# Designing an antibody against LOB domain-containing protein 3

The target is LOB domain-containing protein 3, from Pentapetalae: MGLQSVSRGRTHQPCAACRMLRRRCDSSCILAPYFPCDEMDKFAKVHNVFGASNVIKMIQIVEERNREDAVKALVYEATARIRDPVYGSTGAICQLQKMVQELKMQL

The starting antibody Fv, numbered sequentially along each chain, is: VH: EVQLLESGGGLVQPGGSLRLSCAASGFTFDDTLMAWVRQAPGKGLEWVSRILLDGSFIHYADSVKGRFTISRDNSKNTLYLQMNSLRAEDTAVYYCAGDVDDDDDDDDLYEGPANFHWGQGTLVTVSS VL: DIQMTQSPSSLSASVGDRVTITCRASQSISDYLAWYQQKPGKAPKLLIYKASTLHTGVPSRFSGSGSGTEFSLTISGLQPDDFATYYCQQTDQPVWTFGQGTKVEIK

Co-folded model of the target and the binder:
């Protein structure tokens, strides 16, 4: 539940991603469906591990119906890397690089 | 008026410790991303650390990880940097910076890189 | 870490000149690039964000361009107030890194 006017949904609030990136968040924002304004923690994880450019590219090349699952996978991999930087870094990076490469080949 | 005032700089021996403070006023501190950026004499800017909101998201530059700790006390509108195991290469002016909303138009304000207001800086000299 | 490389490290120019400073990122950062101006003894001042968007109050003689890995800042018609050091900064990843700076000196 939003307690203040500043947390009023998407009418005039940027999504969590655009807030962190300091970007205008309008109705065409590709990140907004997956990083609502009250889920700063979710975006912070993928931002810290992969960077904004890589997160956006991954979402862009995935078909819209599959984007939610792709974002869940990114968040899971980022969370694993933050918890175990040695193991998570090796496994998560390799998996994501492979997945991105395979999706690029399908385009 | 937005003000950021750093203090706690000084001369310290290698291996020593200092605690920097940044007193903030003129904006809602609790909602503001805060950061430390340093500049060695005659050198460029180097980002040191940042802290979001309630302190739950903290990031450090590799050069200071394990030695520096950023923290904030929202009840006192104060940002801190605890610097331990100081080295000669830590000699710099340390700037406190906040991603402060200068514009009261909420709809358009979240565009741009961190629009930092900067303090005047505090000098830390690490020398034997 | 994403490394930012500026060129040149210094230049000499006269009032009225057109100067261009370049910044190269070690990996694609899309348009997550800012330019700052710093005068001696002062904190940096934001000029440009999102690679090409002028910050409020910045004179129109400043312009930015680029995307991906290569970016430039151009000052058309240098003024006495423009002799300063300029830095690029990437904001793609949370460990925000700066270029080493470009000092613009009066000839």
């Amino acid at each position: 539940m939003g307690l203040q006017s500043v947390s009023r949904g998407r009418t005039h609030q940027p999504c969590a991603a655009c807030r962190m990136l300091r970007r205008r968040c309008d109705s065409s924002c590709i990140l907004a469906p997956y990083f609502p304004c009250d889920e700063m923690d979710k975006f912070a994880k993928v931002h810290n591990v992969f960077g904004a450019s890589n997160v956006i590219k991954m979402i862009q090349i995935v078909e819209e119906r599959n984007r939610e699952d792709a974002v869940k996978a990114l968040v899971y991999e980022a969370t694993a890397r933050i918890r175990d930087p040695v193991y998570g870094s090796t496994g998560a990076i390799c998996q994501l690089q492979k997945m991105v490469q395979e999706l690029k080949m399908q385009l | 008026e937005v003000q950021l005032l750093e203090s706690g700089g000084g001369l310290v021996q290698p291996g020593g410790s200092l605690r920097l403070s940044c007193a903030a006023s003129g904006f809602t501190f609790d909602d503001t991303l805060m950061a430390w950026v340093r500049q060695a004499p005659g050198k460029g800017l180097e980002w040191v650390s940042r802290i979001l909101l309630d302190g739950s998201f903290i990031h450090y530059a590799d050069s200071v990880k394990g030695r520096f700790t950023i923290s904030r006390d929202n009840s006192k509108n104060t940002l801190y940097l605890q610097m331990n195991s100081l080295r000669a290469e830590d000699t710099a002016v340390y700037y406190c910076a906040g991603d402060v909303d200068d514009d009261d138009d909420d709809d358009d304000l979240y565009e741009g890189p961190a629009n930092f207001h900067w303090g005047q800086g505090t000098l830390v000299t690490v020398s034997s | 870490d994403i490394q930012m490389t500026q060129s040149p490290s210094s230049l000499s120019a006269s009032v009225g000149d057109r100067v261009t400073i370049t910044c190269r990122a070690s990996q694609s950062i899309s348009d997550y690039l800012a330019w700052y101006q710093q005068k001696p003894g002062k904190a940096p001042k934001l000029l440009i964000y999102k690679a090409s968007t002028l910050h409020t109050g910045v004179p129109s003689r400043f312009s930015g361009s680029g995307s991906g890995t290569e970016f430039s800042l151009t000052i058309s018609g240098l003024q006495p107030d423009d002799f300063a050091t300029y830095y690029c900064q990437q904001t793609d990843q949370p460990v925000w890194t700066f270029g080493q700076g470009t000092k613009v000196e009066i000839k």

All structures and binding outcomes here come from a structure prediction model and are not measurements.

## The light chain loops and their CDR-H3 neighbours

The first variant swaps L:H55Q in CDR-L2 (L: marks the light chain, H: the heavy, and target residues have no prefix). Predicted affinity is lower than for the parent, the best design so far. L:His55 has no stable contact with the target and the variant cannot be placed reliably, so contacts don't explain the loss.

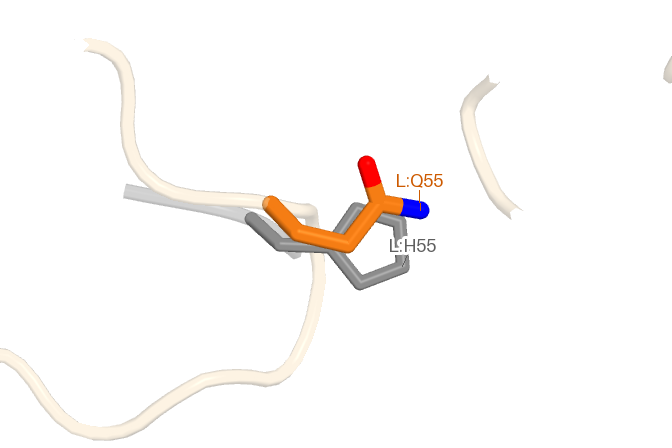
L:H55Q, with no target residue close enough to draw; close-ups show old side chains in gray, new ones in orange and target residues in blue. Only one of the repeated predictions is pictured each time, with dashes for its possible hydrogen bonds; the description keeps to bonds found in a majority of the models.

Combining H:D107V, L:D92N and L:Q93S gives a much lower predicted affinity. In the parent, H:Asp107 makes no lasting contact, L:Gln93 rests against Gly51, and L:Asp92 hydrogen-bonds with His47, Ala52 and Ser53. Disturbing that CDR-L3 network is a plausible cause, but the variant's placement is uncertain and no swap is tested alone.

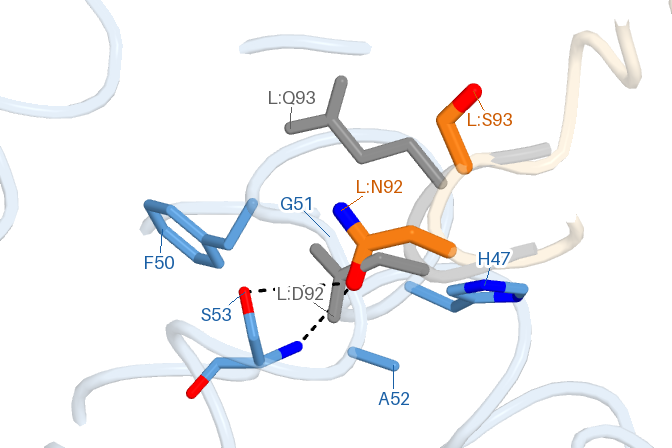
L:D92N and L:Q93S beside His47, Phe50, Gly51, Ala52 and Ser53.

With H:G112Y, L:D31S and L:Y32W, the antibody is expected to be a much weaker binder. The parent's H:Gly112 pairs its backbone with that of Arg22, L:Asp31 forms a salt bridge with Arg23, and L:Tyr32 lies against Leu21, Arg23 and Ala52. No dependable structure emerges. Lost charge or added bulk could be responsible.

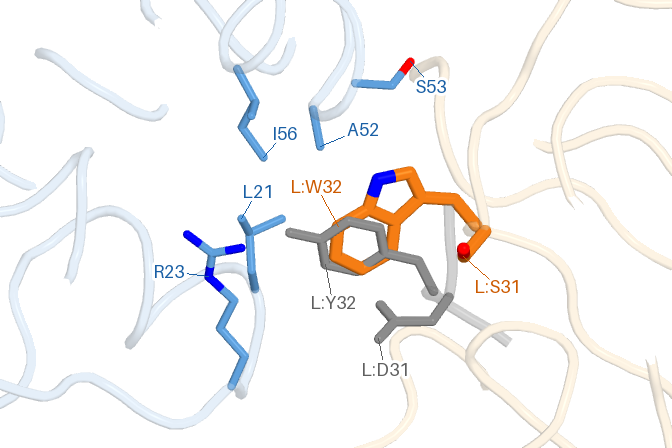
L:Y32W and L:D31S near Leu21, Arg23, Ala52 and Ser53.

## CDR-H2 and CDR-L3 against the target's helices

Next come H:L53D, H:F57Y and L:Q93K, and predicted affinity is much higher. H:Leu53 has no steady partner, whereas H:Asp53 forms a salt bridge with Arg19. H:Phe57 touches only Ala44, while H:Tyr57 also reaches Met20 and hydrogen-bonds to His47. L:Lys93 keeps the contact with Gly51, adds Phe50 and bonds to the Val49 backbone.

The antibody shifts as well: H:Asp54 reaches Arg19, and H:Asp31 and H:Leu33 meet Arg22, while H:Tyr110 and H:Glu111 lose backbone bonds. Acidic side chains plausibly suit this arginine-rich patch, though the gain belongs to the three swaps together. This variant becomes the parent.

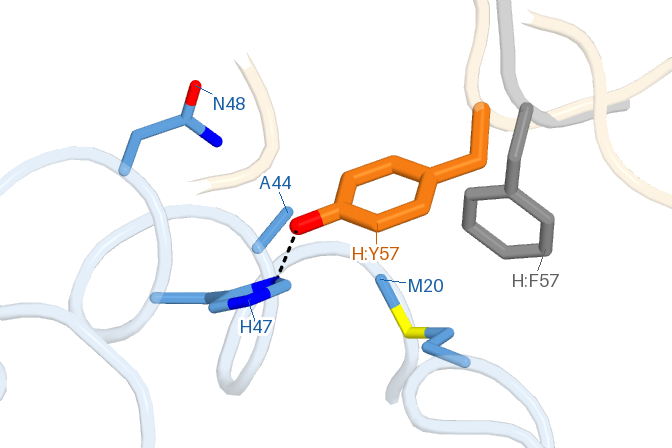
H:F57Y among Met20, Ala44, His47 and Asn48, with the old binder laid onto the new pose.

The pair H:L33F and L:P94R lowers predicted affinity sharply. H:Leu33, in CDR-H1, sits against the target's Arg22, and L:Pro94 against His47 and Asn48. Both replacements are larger and may crowd these sites, but the modelled complex is too uncertain to tell.

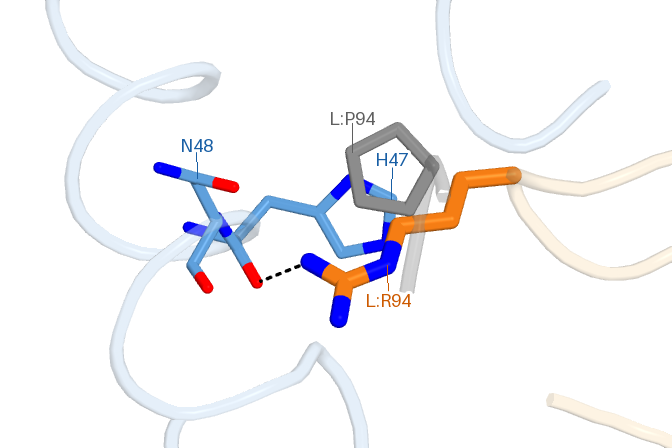
L:P94R next to His47 and Asn48.

H:Y57K alone is expected to make a weaker binder. The antibody shifts, and the lysine touches Met40 and Ala44 and forms a salt bridge with Asp41, giving up tyrosine's contacts with Met20 and His47. An exposed charge pair apparently does not repay the loss of a broad ring.

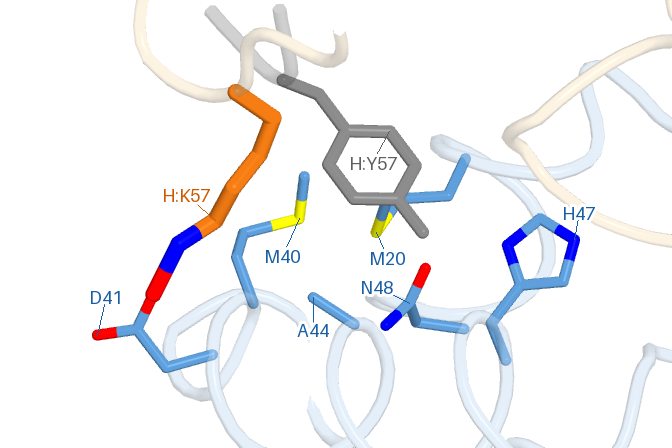
H:Y57K with Met20, Met40, Asp41, Ala44 and His47.

Predicted affinity is lower for H:D53F. Phenylalanine still lies against Arg19 but cannot form aspartate's salt bridge. As the antibody moves, H:Asp54 also loses its bridge to Arg19, although H:Asp101 gains one to Arg22. This suggests that Arg19 prefers a negative partner to a greasy one.

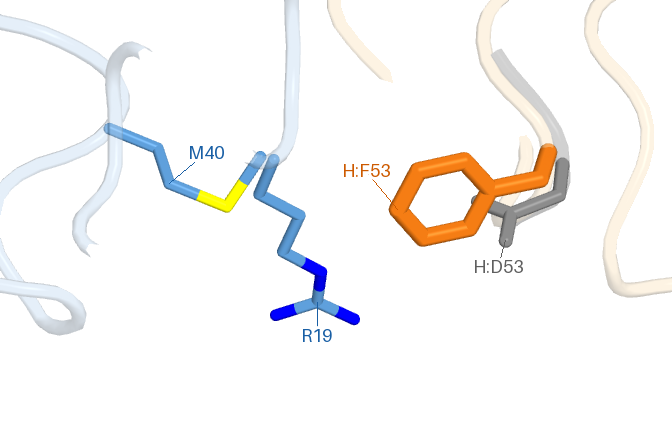
H:D53F near Arg19 and Met40, with the old binder laid onto the new pose.

Reverting with H:Y57F gives what is expected to be a weaker binder. The ring still covers Met20 and Ala44, but the hydrogen bond to His47 goes, as does the one from H:His59 to Asn48. Only a hydroxyl separates the two side chains, so that group seems to matter.

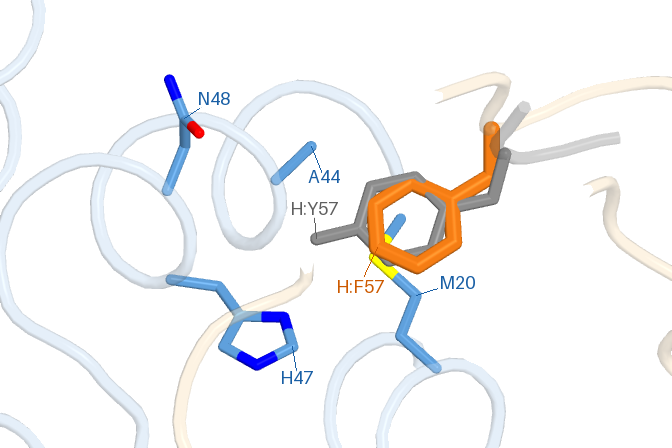
H:Y57F beside Met20, Ala44, His47 and Asn48.

For L:P94L, predicted affinity is far lower, and the model finds no convincing placement. The parent's proline fits against His47 and Asn48 and restricts the backbone of CDR-L3. Its compactness or rigidity may be needed, which would also fit the earlier variant carrying arginine here.

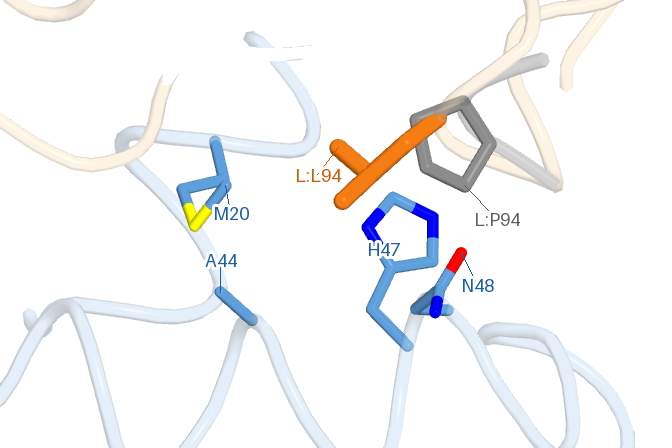
L:P94L near Met20, Ala44, His47 and Asn48.

## CDR-H3 and the surrounding loops

H:P113G, in CDR-H3, makes predicted affinity higher. Neither residue contacts the target steadily here, so the effect looks indirect: glycine's flexibility may let the loop and its neighbours settle differently. In CDR-L1, L:Ser28 and L:Ser30 gain hydrogen bonds to Ser53, and L:Asp31 gains a salt bridge to Arg23. H:Leu109 leaves Arg23, and L:Asp92 loses a bond to Ser53. The swap joins the parent.

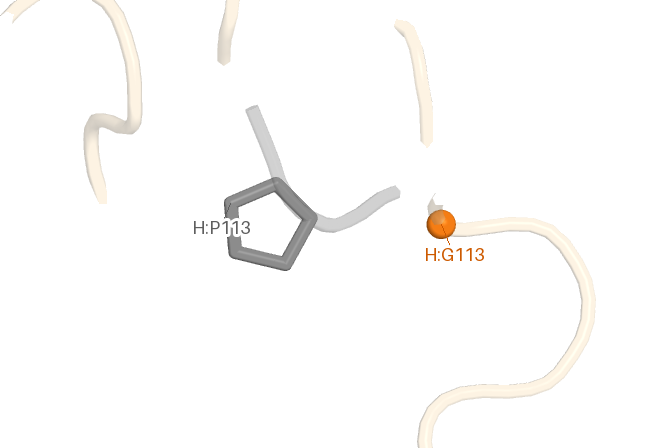
H:P113G, with no target residue close enough to draw.

A variant with H:L109Y, H:G112E and L:D92R is expected to be a far weaker binder. In the parent, H:Leu109 has no regular contact, H:Gly112 bonds to the Arg22 backbone, and L:Asp92 nestles against Gly51, Ala52 and Ser53. Long, charged side chains may not fit the latter two sites, but with no trustworthy structure the cause stays open.

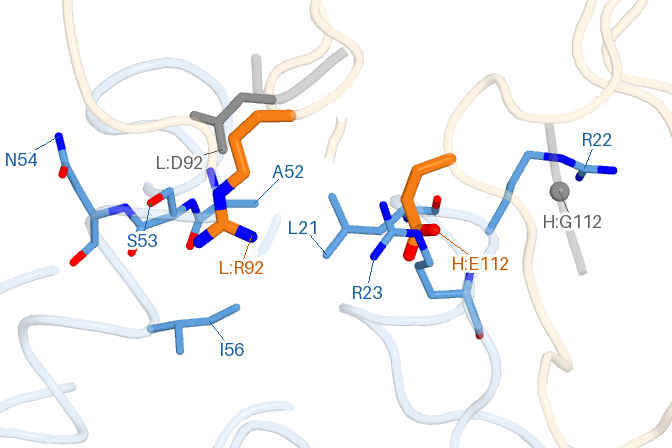
L:D92R and H:G112E near Arg22, Arg23, Ala52 and Ser53, with the variant laid onto the earlier design's pose.

H:D107E leaves predicted affinity about the same. The swap lengthens the side chain and keeps its charge, and neither version holds on to the target. The parent keeps aspartate.

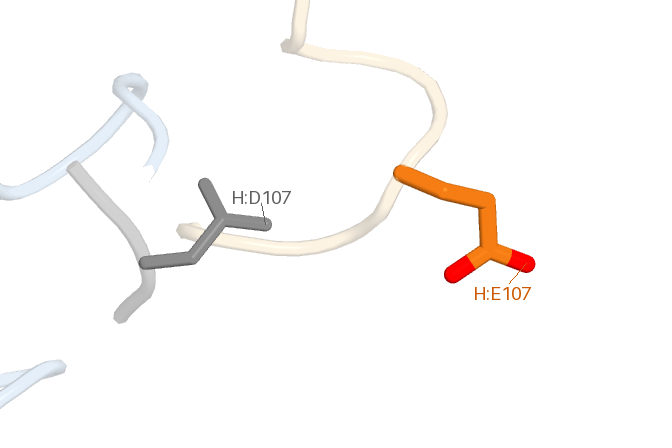
H:D107E, with the old binder laid onto the new pose and no target residue close enough to draw.

Together, H:Y57R, H:Y110S and L:Q27N give a much lower predicted affinity. In this parent, H:Tyr57 hydrogen-bonds to Asp41; arginine makes a salt bridge there but loses Ala44. H:Tyr110 lies against Pro14 and Arg22 and bonds to the Arg24 backbone, whereas serine only grazes Arg22, Arg23 and Arg24. The shorter L:Asn27 loses glutamine's bond to the Phe50 backbone. Any of these losses could contribute.

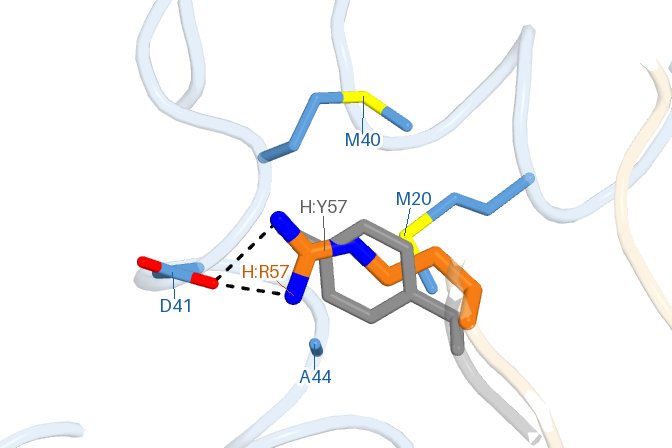
H:Y57R with Met20, Met40, Asp41 and Ala44.

When H:Y57K is paired with H:D106N, the result is expected to be a weaker binder. Lysine again forms a salt bridge with Asp41, this time keeping Met20 and Met40 but losing Ala44. H:Asp106 and its replacement both lack a steady contact. The outcome agrees with the earlier test of lysine alone.

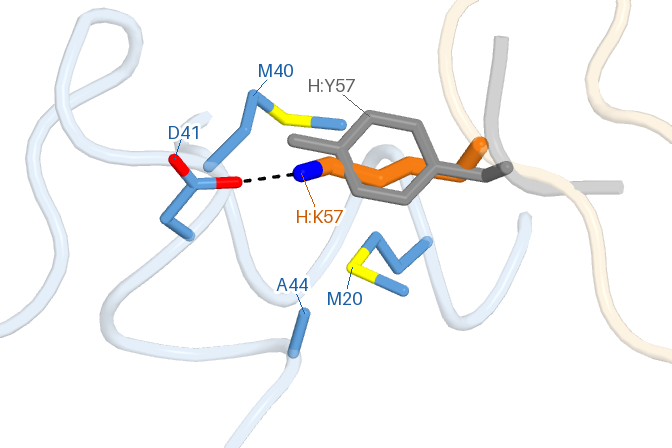
H:Y57K near Met20, Met40, Asp41 and Ala44.

With H:L109Y and H:A114V, predicted affinity is higher. Where leucine has no stable partner, H:Tyr109 lies against Arg24 and Cys25, and an aromatic face is a natural match for arginine's flat end. Neither H:Ala114 nor H:Val114 engages the target.

Elsewhere, H:Asp31 gains a salt bridge to Arg10, H:Asp53 gains one to Arg22, and H:Tyr110 reaches Cys18, while H:Asp99 loses a backbone bond to Arg22. The new ring is the more visible change, but valine may help shape the loop. Both swaps are carried forward.

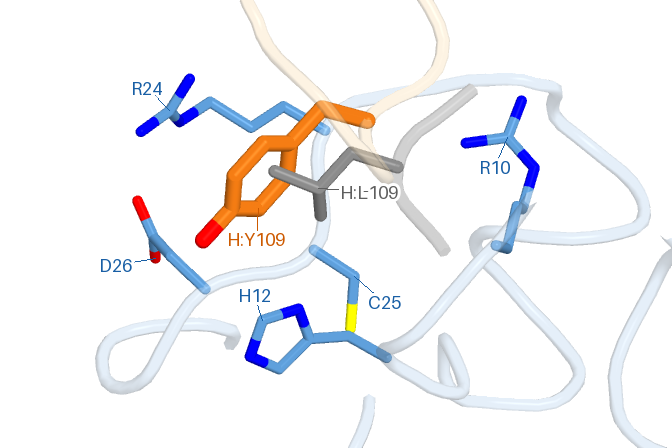
H:L109Y near Arg10, His12, Arg24, Cys25 and Asp26.

## The edges of the interface

Predicted affinity is essentially unchanged by H:D106E with L:S28T. H:Asp106 bridges to Arg24 in the current parent; glutamate does not, but H:Asp107 takes over. L:Thr28 only brushes Ser53 and Lys57, to which serine hydrogen-bonds, while L:Ile29 and L:Ser30 gain bonds to Ser53. Neighbours appear to compensate, and the parent stays.

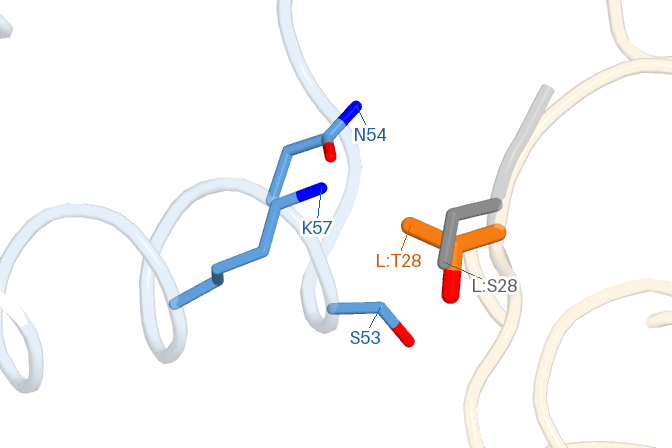
L:S28T beside Ser53, Asn54 and Lys57.

H:D30A, in CDR-H1, is expected to bind about as well as the parent. Neither residue has a lasting contact with the target. The adjacent H:Asp31 loses its salt bridge to Arg10, as it does in the previous variant, so that bridge seems dispensable. The swap is not kept.

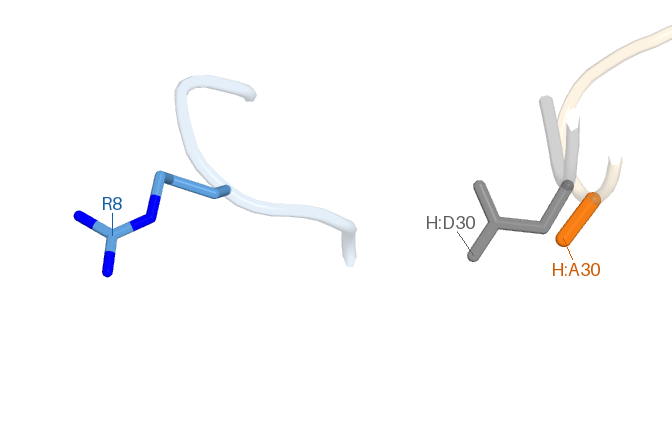
H:D30A near Arg8.

## What the target wants

The best design carries H:L53D, H:F57Y, H:L109Y, H:P113G, H:A114V and L:Q93K. Its interface is modelled with confidence, and its predicted affinity is much higher than that of the starting antibody.

Its sequence is: VH: EVQLLESGGGLVQPGGSLRLSCAASGFTFDDTLMAWVRQAPGKGLEWVSRILDDGSYIHYADSVKGRFTISRDNSKNTLYLQMNSLRAEDTAVYYCAGDVDDDDDDDDYYEGGVNFHWGQGTLVTVSS VL: DIQMTQSPSSLSASVGDRVTITCRASQSISDYLAWYQQKPGKAPKLLIYKASTLHTGVPSRFSGSGSGTEFSLTISGLQPDDFATYYCQQTDKPVWTFGQGTKVEIK

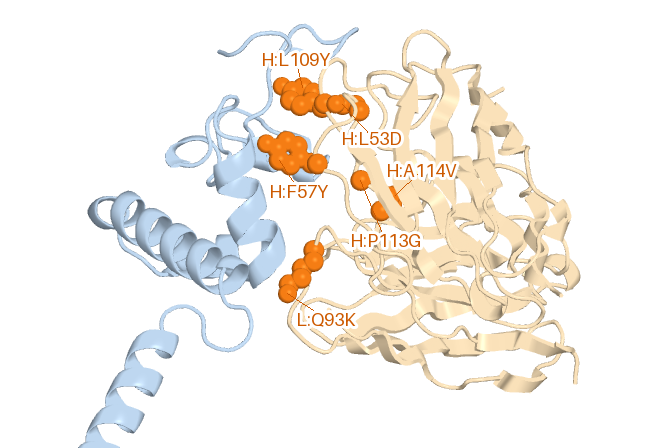
The final complex, with the target in pale blue, the binder in pale orange and side chains that differ from the start as orange spheres.

The predictions favor acids and aromatic rings around the target's arginines. H:Asp53 and H:Asp54 meet Arg19, H:Asp53 and H:Asp99 meet Arg22, and L:Asp31 meets Arg23. H:Tyr109 covers Arg24 and Cys25, while H:Tyr110 spreads across Pro14, Cys18 and the nearby arginines. Glycines at H:112 and H:113 bond backbone to backbone with Arg22.

On the helical surface of Met20, Met40, Asp41 and Ala44, they favor tyrosine at H:57, which offers both a ring and a hydroxyl. From His47 to Ser53, the preferred arrangement is L:Asp92, L:Lys93 and a compact L:Pro94.

The predictions argue against lysine or phenylalanine at H:57, phenylalanine at H:53, leucine at L:94 and glutamine at L:55. Changes at H:33, H:110, H:112, L:31, L:32 and L:92 also deserve caution, though they fare badly only as parts of combinations. Alanine at H:30 and modest swaps at H:106, H:107 and L:28 appear tolerated, with no predicted gain.